# Shaping a nanobody against a DUF6514 protein

The target is a DUF6514 family protein from Eubacteriales: MIRYRAEKRTFQAENATPYESYCLSCERNGTLILQIADLSFSGPSVEQLAEQCNRLGLSPLHLRDVAEDFLAQGLSDGTPL

The starting nanobody, numbered sequentially along its chain: QVQLQESGGGLVQAGGSLRLSCAASGSFFSHWRVGWYRQAPGKLRELVAAIEYQGFTFYADSVKGRFTISRDNAKNTVYLQMNSLKAEDTAVYYCNAKPTSRLLREQYWGQGTQVTVSS

The predicted pose of the binder on its target:
């Protein structure tokens, strides 16, 4: 079973203080198989995107395309792709 | 290739304001996350503020309520409005841009602009 979820993680540039950001994770039978790291500072937006991916039964083969569309979407009302 | 140029730094008294600009040359500014980092001598760089293409923002706790990041995509420019400046805001401020595709590891840095806040 393929499941998508938002995951908060810590990121750090070289010689910099750490910061937190959200990833979009893809799991097969509970095992992480693919992840888009450092996708957005907005947890709610990544959570909503993950829920949308689950509702649509998104194939992992399209995860990168979905993430890039999300990143390219202009804010009109905060709706994900 | 993208090049970033910061401007707007200088000397200002405590309580004053400055507006930093980060202008991108090239064609790819509109879909990038842009951030401002600062570094004082002997300290690590600190991510101060960032703005995503979608408009989501990040602010370090030390600047929340005082600094505002914004972008003008038509001018390929990101601004950092710094109000109520304090001595501890003294640093070199660097603009950083990361592409929308997080699978690419490219990022770009400007040369930095000095901000000095006198008491």
């Amino acid at each position: 079973m393929i499941r998508y979820r938002a995951e908060k993680r810590t990121f750090q540039a070289e010689n910099a203080t750490p910061y937190e950001s959200y990833c979009l994770s893809c799991e097969r039978n509970g095992t992480l198989i693919l992840q888009i790291a450092d996708l957005s500072f907005s947890g709610p937006s990544v959570e909503q995107l993950a829920e949308q991916c689950n509702r649509l039964g998104l194939s992992p083969l399209h995860l990168r395309d979905v993430a890039e569309d999300f990143l390219a979407q202009g804010l009109s009302d905060g709706t994900p792709l | 290739q993208v090049q970033l140029q910061e401007s707007g730094g200088g000397l200002v008294q405590a309580g004053g304001s400055l507006r930093l600009s980060c202008a991108a040359s090239g064609s790819f500014f509109s879909h990038w996350r842009v951030g401002w980092y600062r570094q004082a001598p002997g300290k690590l760089r600190e991510l101060v503020a960032a703005i995503e293409y979608q408009g989501f923002t990040f602010y370090a706790d030390s600047v929340k309520g005082r600094f505002t990041i914004s972008r003008d995509n038509a001018k390929n420019t990101v601004y950092l409005q710094m109000n109520s400046l304090k001595a501890e805001d003294t640093a070199v401020y660097y603009c950083n841009a990361k592409p929308t595709s997080r699978l690419l590891r490219e990022q770009y840095w400007g040369q930095g602009t000095q901000v000095t806040v006198s008491s």

All structures and binding effects here are predicted by computer rather than measured in a laboratory.

## 1. What do histidine 31 to arginine, lysine 98 to arginine and glutamine 107 to tyrosine do?

Predicted affinity rises, making this nanobody the baseline. In CDR3, Arg98 keeps lysine's salt bridge to the target's Asp38 and trades a hydrogen bond with Tyr19 for one with Asp38's backbone. Tyr107 hydrogen-bonds to both, where glutamine made no steady contact, so its longer reach may help. Position 31, in CDR1, stays unengaged.

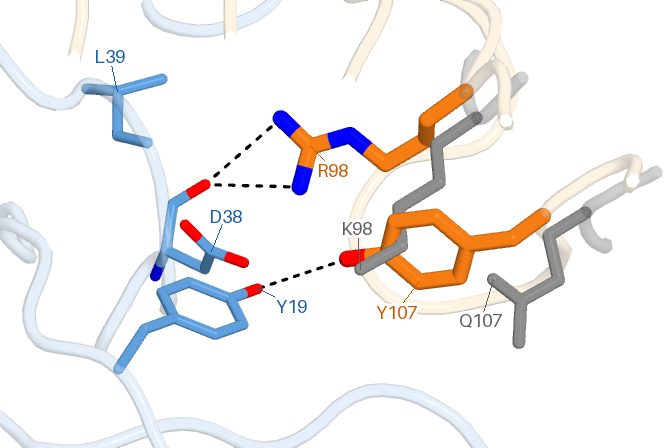
Lysine 98 to arginine and glutamine 107 to tyrosine, with old side chains gray, new ones orange and target Tyr19, Asp38 and Leu39 blue. Here and below, any dashes link polar atoms that lie close in one sampled model; the text goes by what most predictions agree on, which may be fewer bonds.

## 2. What about arginine 33 to threonine and serine 101 to leucine?

The pair comes out far ahead in the prediction and is carried forward. CDR1's position 33 gives up a salt bridge to the target's Asp38, and the pose shifts. In CDR3, where serine had no steady partner, Leu101 nestles against target Ile36, Ala67, Glu68 and Leu71. Covering this largely hydrophobic patch plausibly outweighs the lost charge pair.

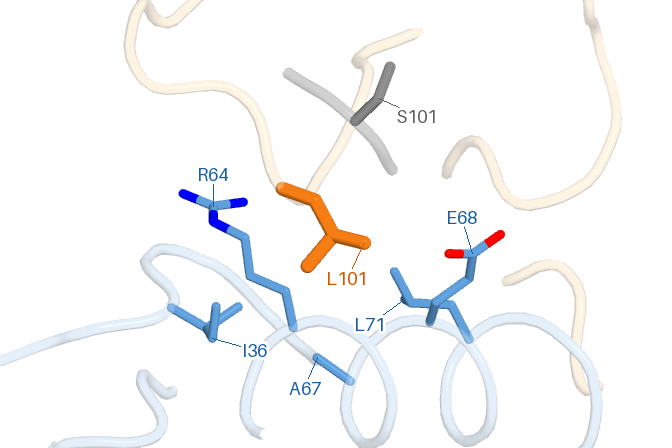
Serine 101 to leucine, overlaid on the new pose, near target Ile36, Ala67, Glu68 and Leu71.

## 3. How do glutamate 52 to tyrosine, arginine 105 to leucine and tyrosine 107 to asparagine fare?

Predicted affinity falls sharply, and no reliable pose emerges. The baseline's Glu52, in CDR2, hydrogen-bonds to the target's Ser40 and Phe41 backbone, while Tyr107 lies against Gln12, Ala13 and Tyr19. Disturbing both sites may be too much; CDR3's Arg105 was only grazing the target.

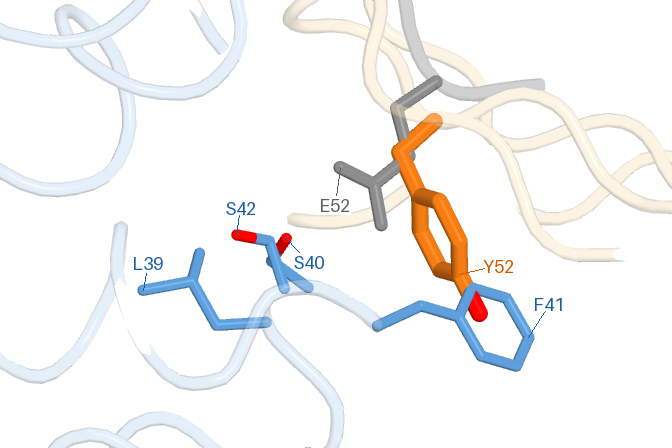
Glutamate 52 to tyrosine, placed on the earlier pose, near target Ser40 and Phe41.

## 4. What follows from tyrosine 53 to histidine and phenylalanine 56 to asparagine?

These CDR2 mutations come out far behind in the prediction. Position 53 moves from the target's Ala72 to Leu71, bonding to its backbone. The small, polar Asn56 loses phenylalanine's packing against target Phe41, Ser42 and Leu81, a possible cost in this setting.

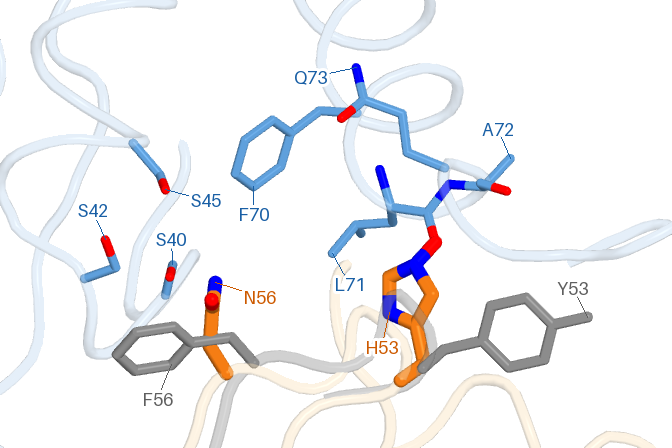
Tyrosine 53 to histidine and phenylalanine 56 to asparagine near target Ser42, Leu71 and Ala72.

## 5. What does glutamate 52 to aspartate do alone?

Predicted affinity falls steeply. The shorter acid keeps both hydrogen bonds, so its own contacts do not explain the drop. Elsewhere, the binder's Arg31 loses its hold on target Leu71 and Ala72.

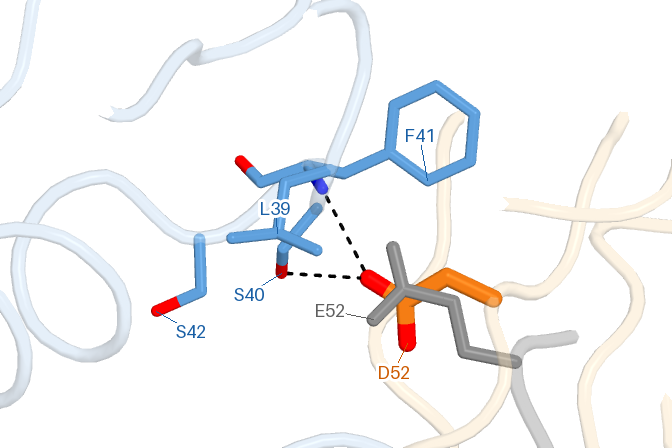
Glutamate 52 to aspartate beside target Ser40 and Phe41.

## 6. What if glutamate 52 to aspartate, tyrosine 53 to histidine, phenylalanine 56 to asparagine and leucine 104 to proline come together?

The combination comes out ahead in the prediction and becomes the baseline. Asp52 keeps its bonds, and Asn56 adds one to the target's Ser40. His53 now lies against target Phe70 and Leu71, bonding to the backbones of Phe70 and Leu75. Position 104 makes no steady contact either way, though proline may stiffen CDR3. Three of these mutations just appeared in losing designs, so their value seems to depend on context.

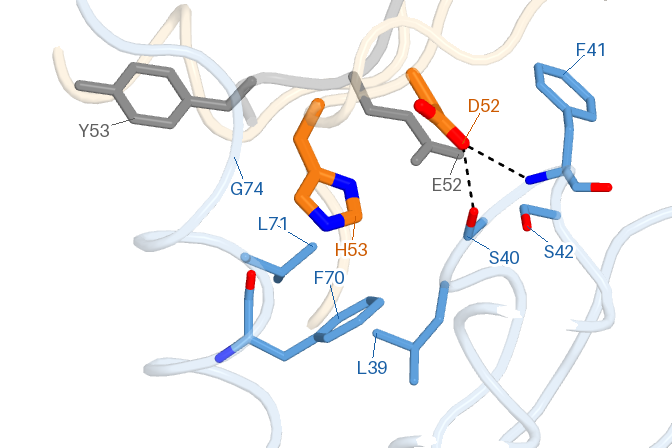
Glutamate 52 to aspartate and tyrosine 53 to histidine near target Ser40, Phe41, Phe70 and Leu71.

## 7. What about serine 30 to histidine, aspartate 52 to alanine, arginine 98 to isoleucine and threonine 100 to glutamine?

The set comes out far behind in the prediction, without a dependable pose. Ala52 and Ile98 lack the polar groups that held the target's Ser40 and Asp38. CDR3's Thr100 also bonded to Asp38's backbone, whereas CDR1's Ser30 was free. No single cause can be isolated.

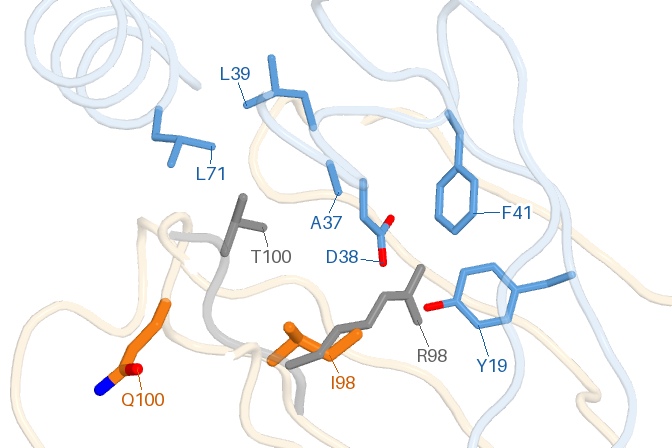
Arginine 98 to isoleucine and threonine 100 to glutamine, placed on the earlier pose, near target Asp38 and Leu39.

## 8. How do glutamine 54 to arginine and tyrosine 107 to histidine compare?

Predicted affinity falls heavily. CDR2's Gln54 bonded to the target's Ser45 and rested on Phe70; the longer arginine only brushes Gln73. His107 keeps target Tyr19 and bonds to Asp38, but leaves Gln12 and Ala13 as the pose shifts.

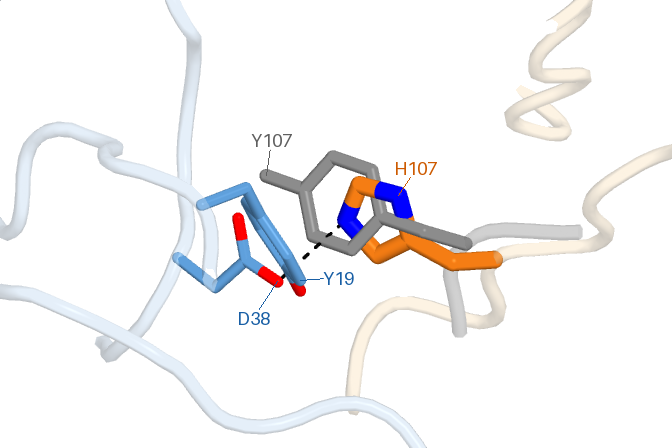
Tyrosine 107 to histidine, overlaid on the new pose, beside target Tyr19 and Asp38.

## 9. What happens with serine 30 to glutamine, threonine 100 to serine and tyrosine 107 to glutamine?

This trio comes out far behind in the prediction. Ser100, a methyl group short of threonine, loses the backbone bond and the packing against target Leu39 and Leu71. Gln107, lacking a broad ring, only skims target Ala13 and Tyr19, and Gln30 scarcely reaches Leu71.

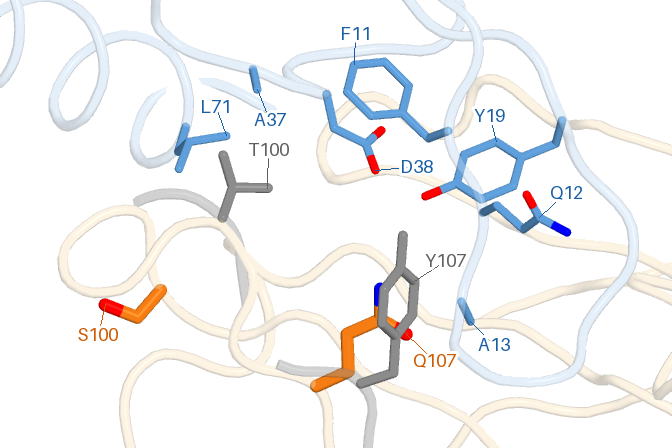
Threonine 100 to serine and tyrosine 107 to glutamine near target Ala13, Tyr19 and Leu71.

## 10. What does histidine 53 to asparagine change?

Predicted affinity falls sharply. Asparagine bonds to the target's Leu71 backbone but loses Phe70 and Leu75. Polarity alone apparently cannot replace histidine's ring.

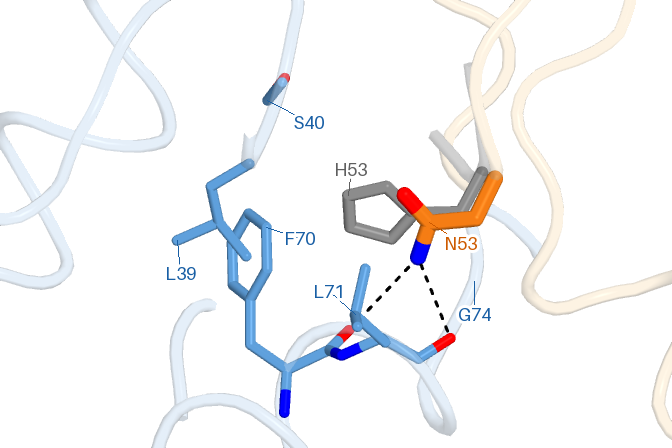
Histidine 53 to asparagine beside target Phe70 and Leu71.

## 11. Where do arginine 31 to serine, aspartate 52 to proline and threonine 100 to tryptophan lead?

The variant comes out far behind in the prediction, with no convincing pose. Serine lacks arginine's reach toward target Leu71 and Ala72, proline cannot reproduce aspartate's hydrogen bonds, and tryptophan may crowd threonine's niche. Any could contribute.

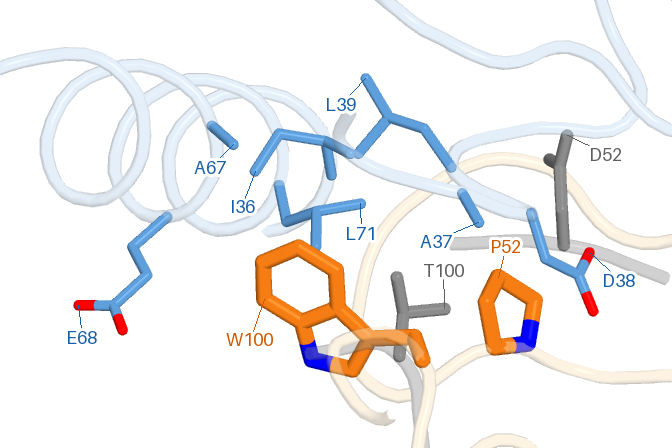
Threonine 100 to tryptophan and aspartate 52 to proline, with target Asp38, Leu39 and Leu71.

## 12. What about serine 30 to threonine and arginine 98 to threonine?

Predicted affinity falls. Short, neutral Thr98 forfeits the salt bridge to target Asp38 and the hydrogen bond to Tyr19, the likelier cause. Thr30 only grazes the target's Leu71.

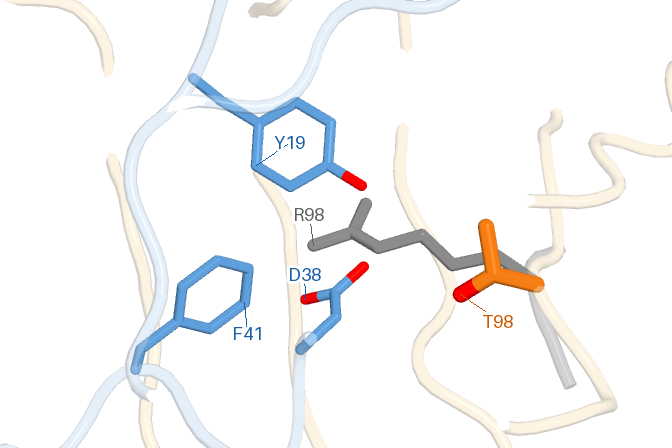
Arginine 98 to threonine near target Tyr19 and Asp38.

## 13. How does histidine 53 to valine fare?

It comes out behind in the prediction. Valine still touches the target's Leu71, but its side chain cannot hydrogen-bond, and the Phe70 and Leu75 contacts disappear. As with asparagine, holding only Leu71 seems insufficient.

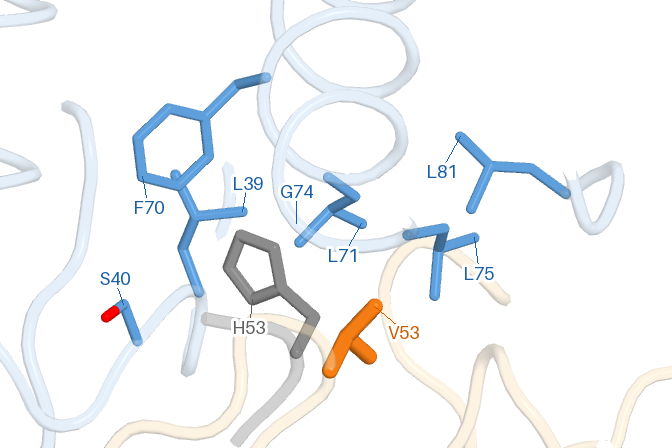
Histidine 53 to valine near target Phe70, Leu71 and Leu75.

## 14. What do arginine 31 to tyrosine and tyrosine 107 to leucine bring?

Predicted affinity falls steeply. Tyr31 preserves the packing against target Leu71 and Ala72, but Leu107, without ring or hydroxyl, retains only Ala13. That points toward position 107, although the binder's His53 also loses its bond to target Phe70.

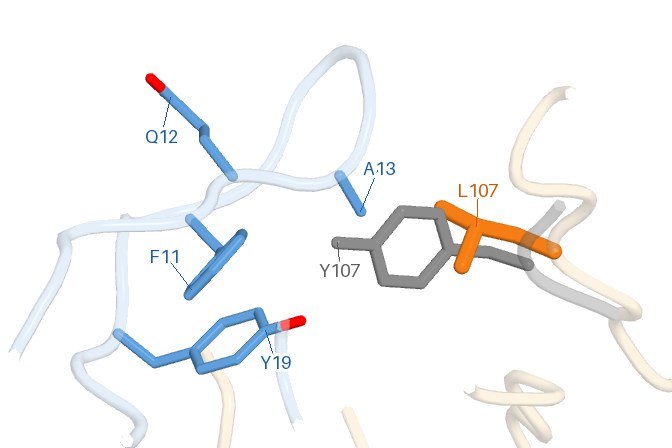
Tyrosine 107 to leucine near target Gln12, Ala13 and Tyr19.

## 15. What follows from arginine 98 to tyrosine, threonine 100 to asparagine and arginine 105 to threonine?

These come out behind in the prediction. Tyr98 still hydrogen-bonds to target Tyr19 and Asp38, and Asn100 keeps the backbone bond while losing Leu39. Thr105 makes no steady contact. Both arginines formed salt bridges with Asp38, and neutral replacements probably serve that acid less well.

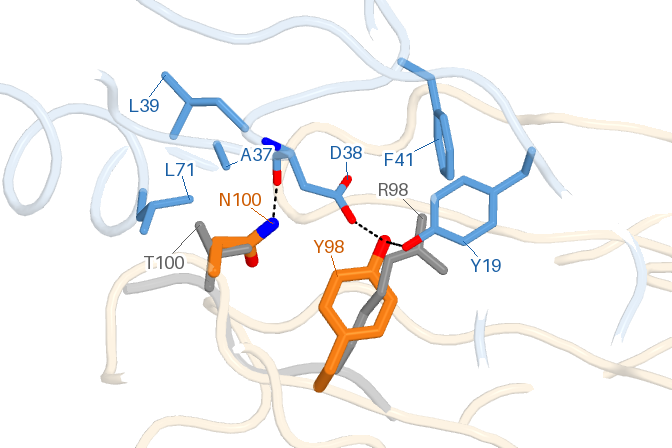
Arginine 98 to tyrosine and threonine 100 to asparagine near target Tyr19, Asp38 and Leu39.

## 16. What about aspartate 52 to leucine and arginine 105 to lysine?

Predicted affinity falls sharply, leaving no trustworthy pose. Leucine's side chain cannot bond to the target's Ser40 or Phe41 backbone. Lysine keeps the charge but may not match arginine's fit against target Phe11, Tyr19 and Asp38.

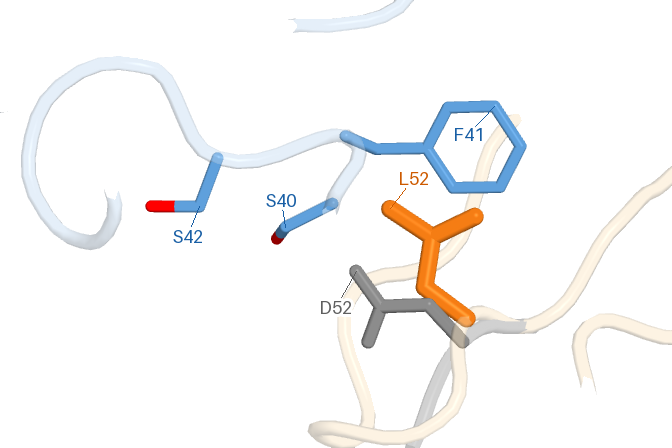
Aspartate 52 to leucine, placed on the earlier pose, near target Ser40 and Phe41.

## 17. What does phenylalanine 58 to isoleucine do?

It comes out ahead in the prediction and is kept. This CDR2 position retains the target's Phe41 and gains Tyr19, while the binder's Asn56 leaves target Ser42. A compact, branched side chain may fit better against the two rings.

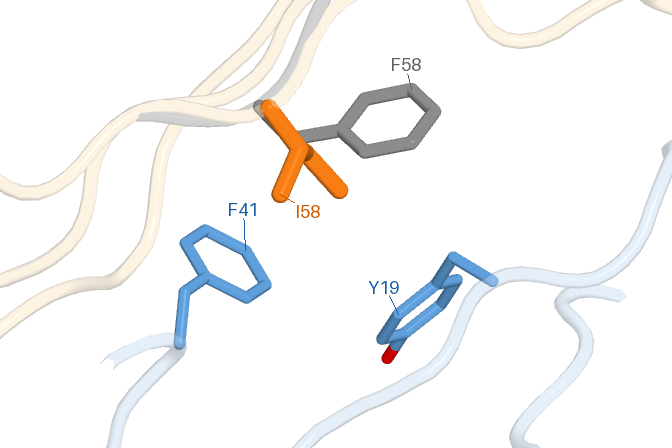
Phenylalanine 58 to isoleucine beside target Tyr19 and Phe41.

## What does this target want from a binder?

The best design combines trials 1, 2, 6 and 17 and comes out far ahead of the start in the prediction: QVQLQESGGGLVQAGGSLRLSCAASGSFFSRWTVGWYRQAPGKLRELVAAIDHQGNTIYADSVKGRFTISRDNAKNTVYLQMNSLKAEDTAVYYCNARPTLRLPREYYWGQGTQVTVSS

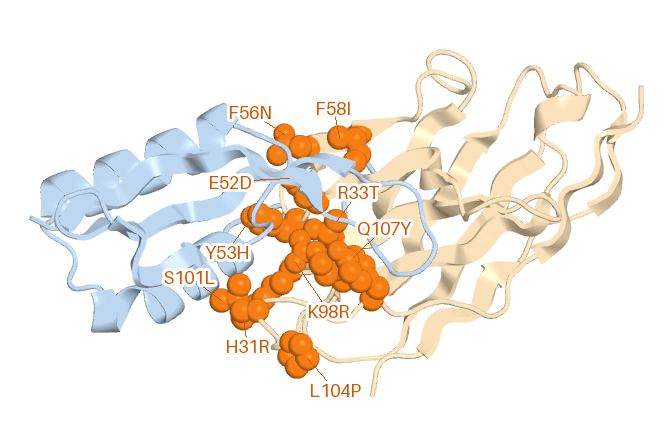
The final complex, with target pale blue, binder pale orange and mutated side chains as orange spheres.

The predictions favor hydrophobic side chains at binder positions 101 and 58: leucine against the target's Ile36, Ala67 and Leu71, and isoleucine against its Tyr19 and Phe41. They favor arginines at 98 and 105 facing target Asp38, and tyrosine at 107 covering target Gln12, Ala13 and Tyr19. In CDR2, they favor an acid at 52 bonding to target Ser40 and the Phe41 backbone, with histidine at 53 reaching Phe70. Aspartate at 52 is favored only alongside trial 6's other mutations. The framework's Arg45 and Leu47, never varied, add backbone bonds to the target loop around Thr17.

The predictions disfavor asparagine or valine at 53. Removing the acid at 52, the charge at 98, threonine at 100 or tyrosine at 107 also looks risky, though each was tested only alongside other mutations.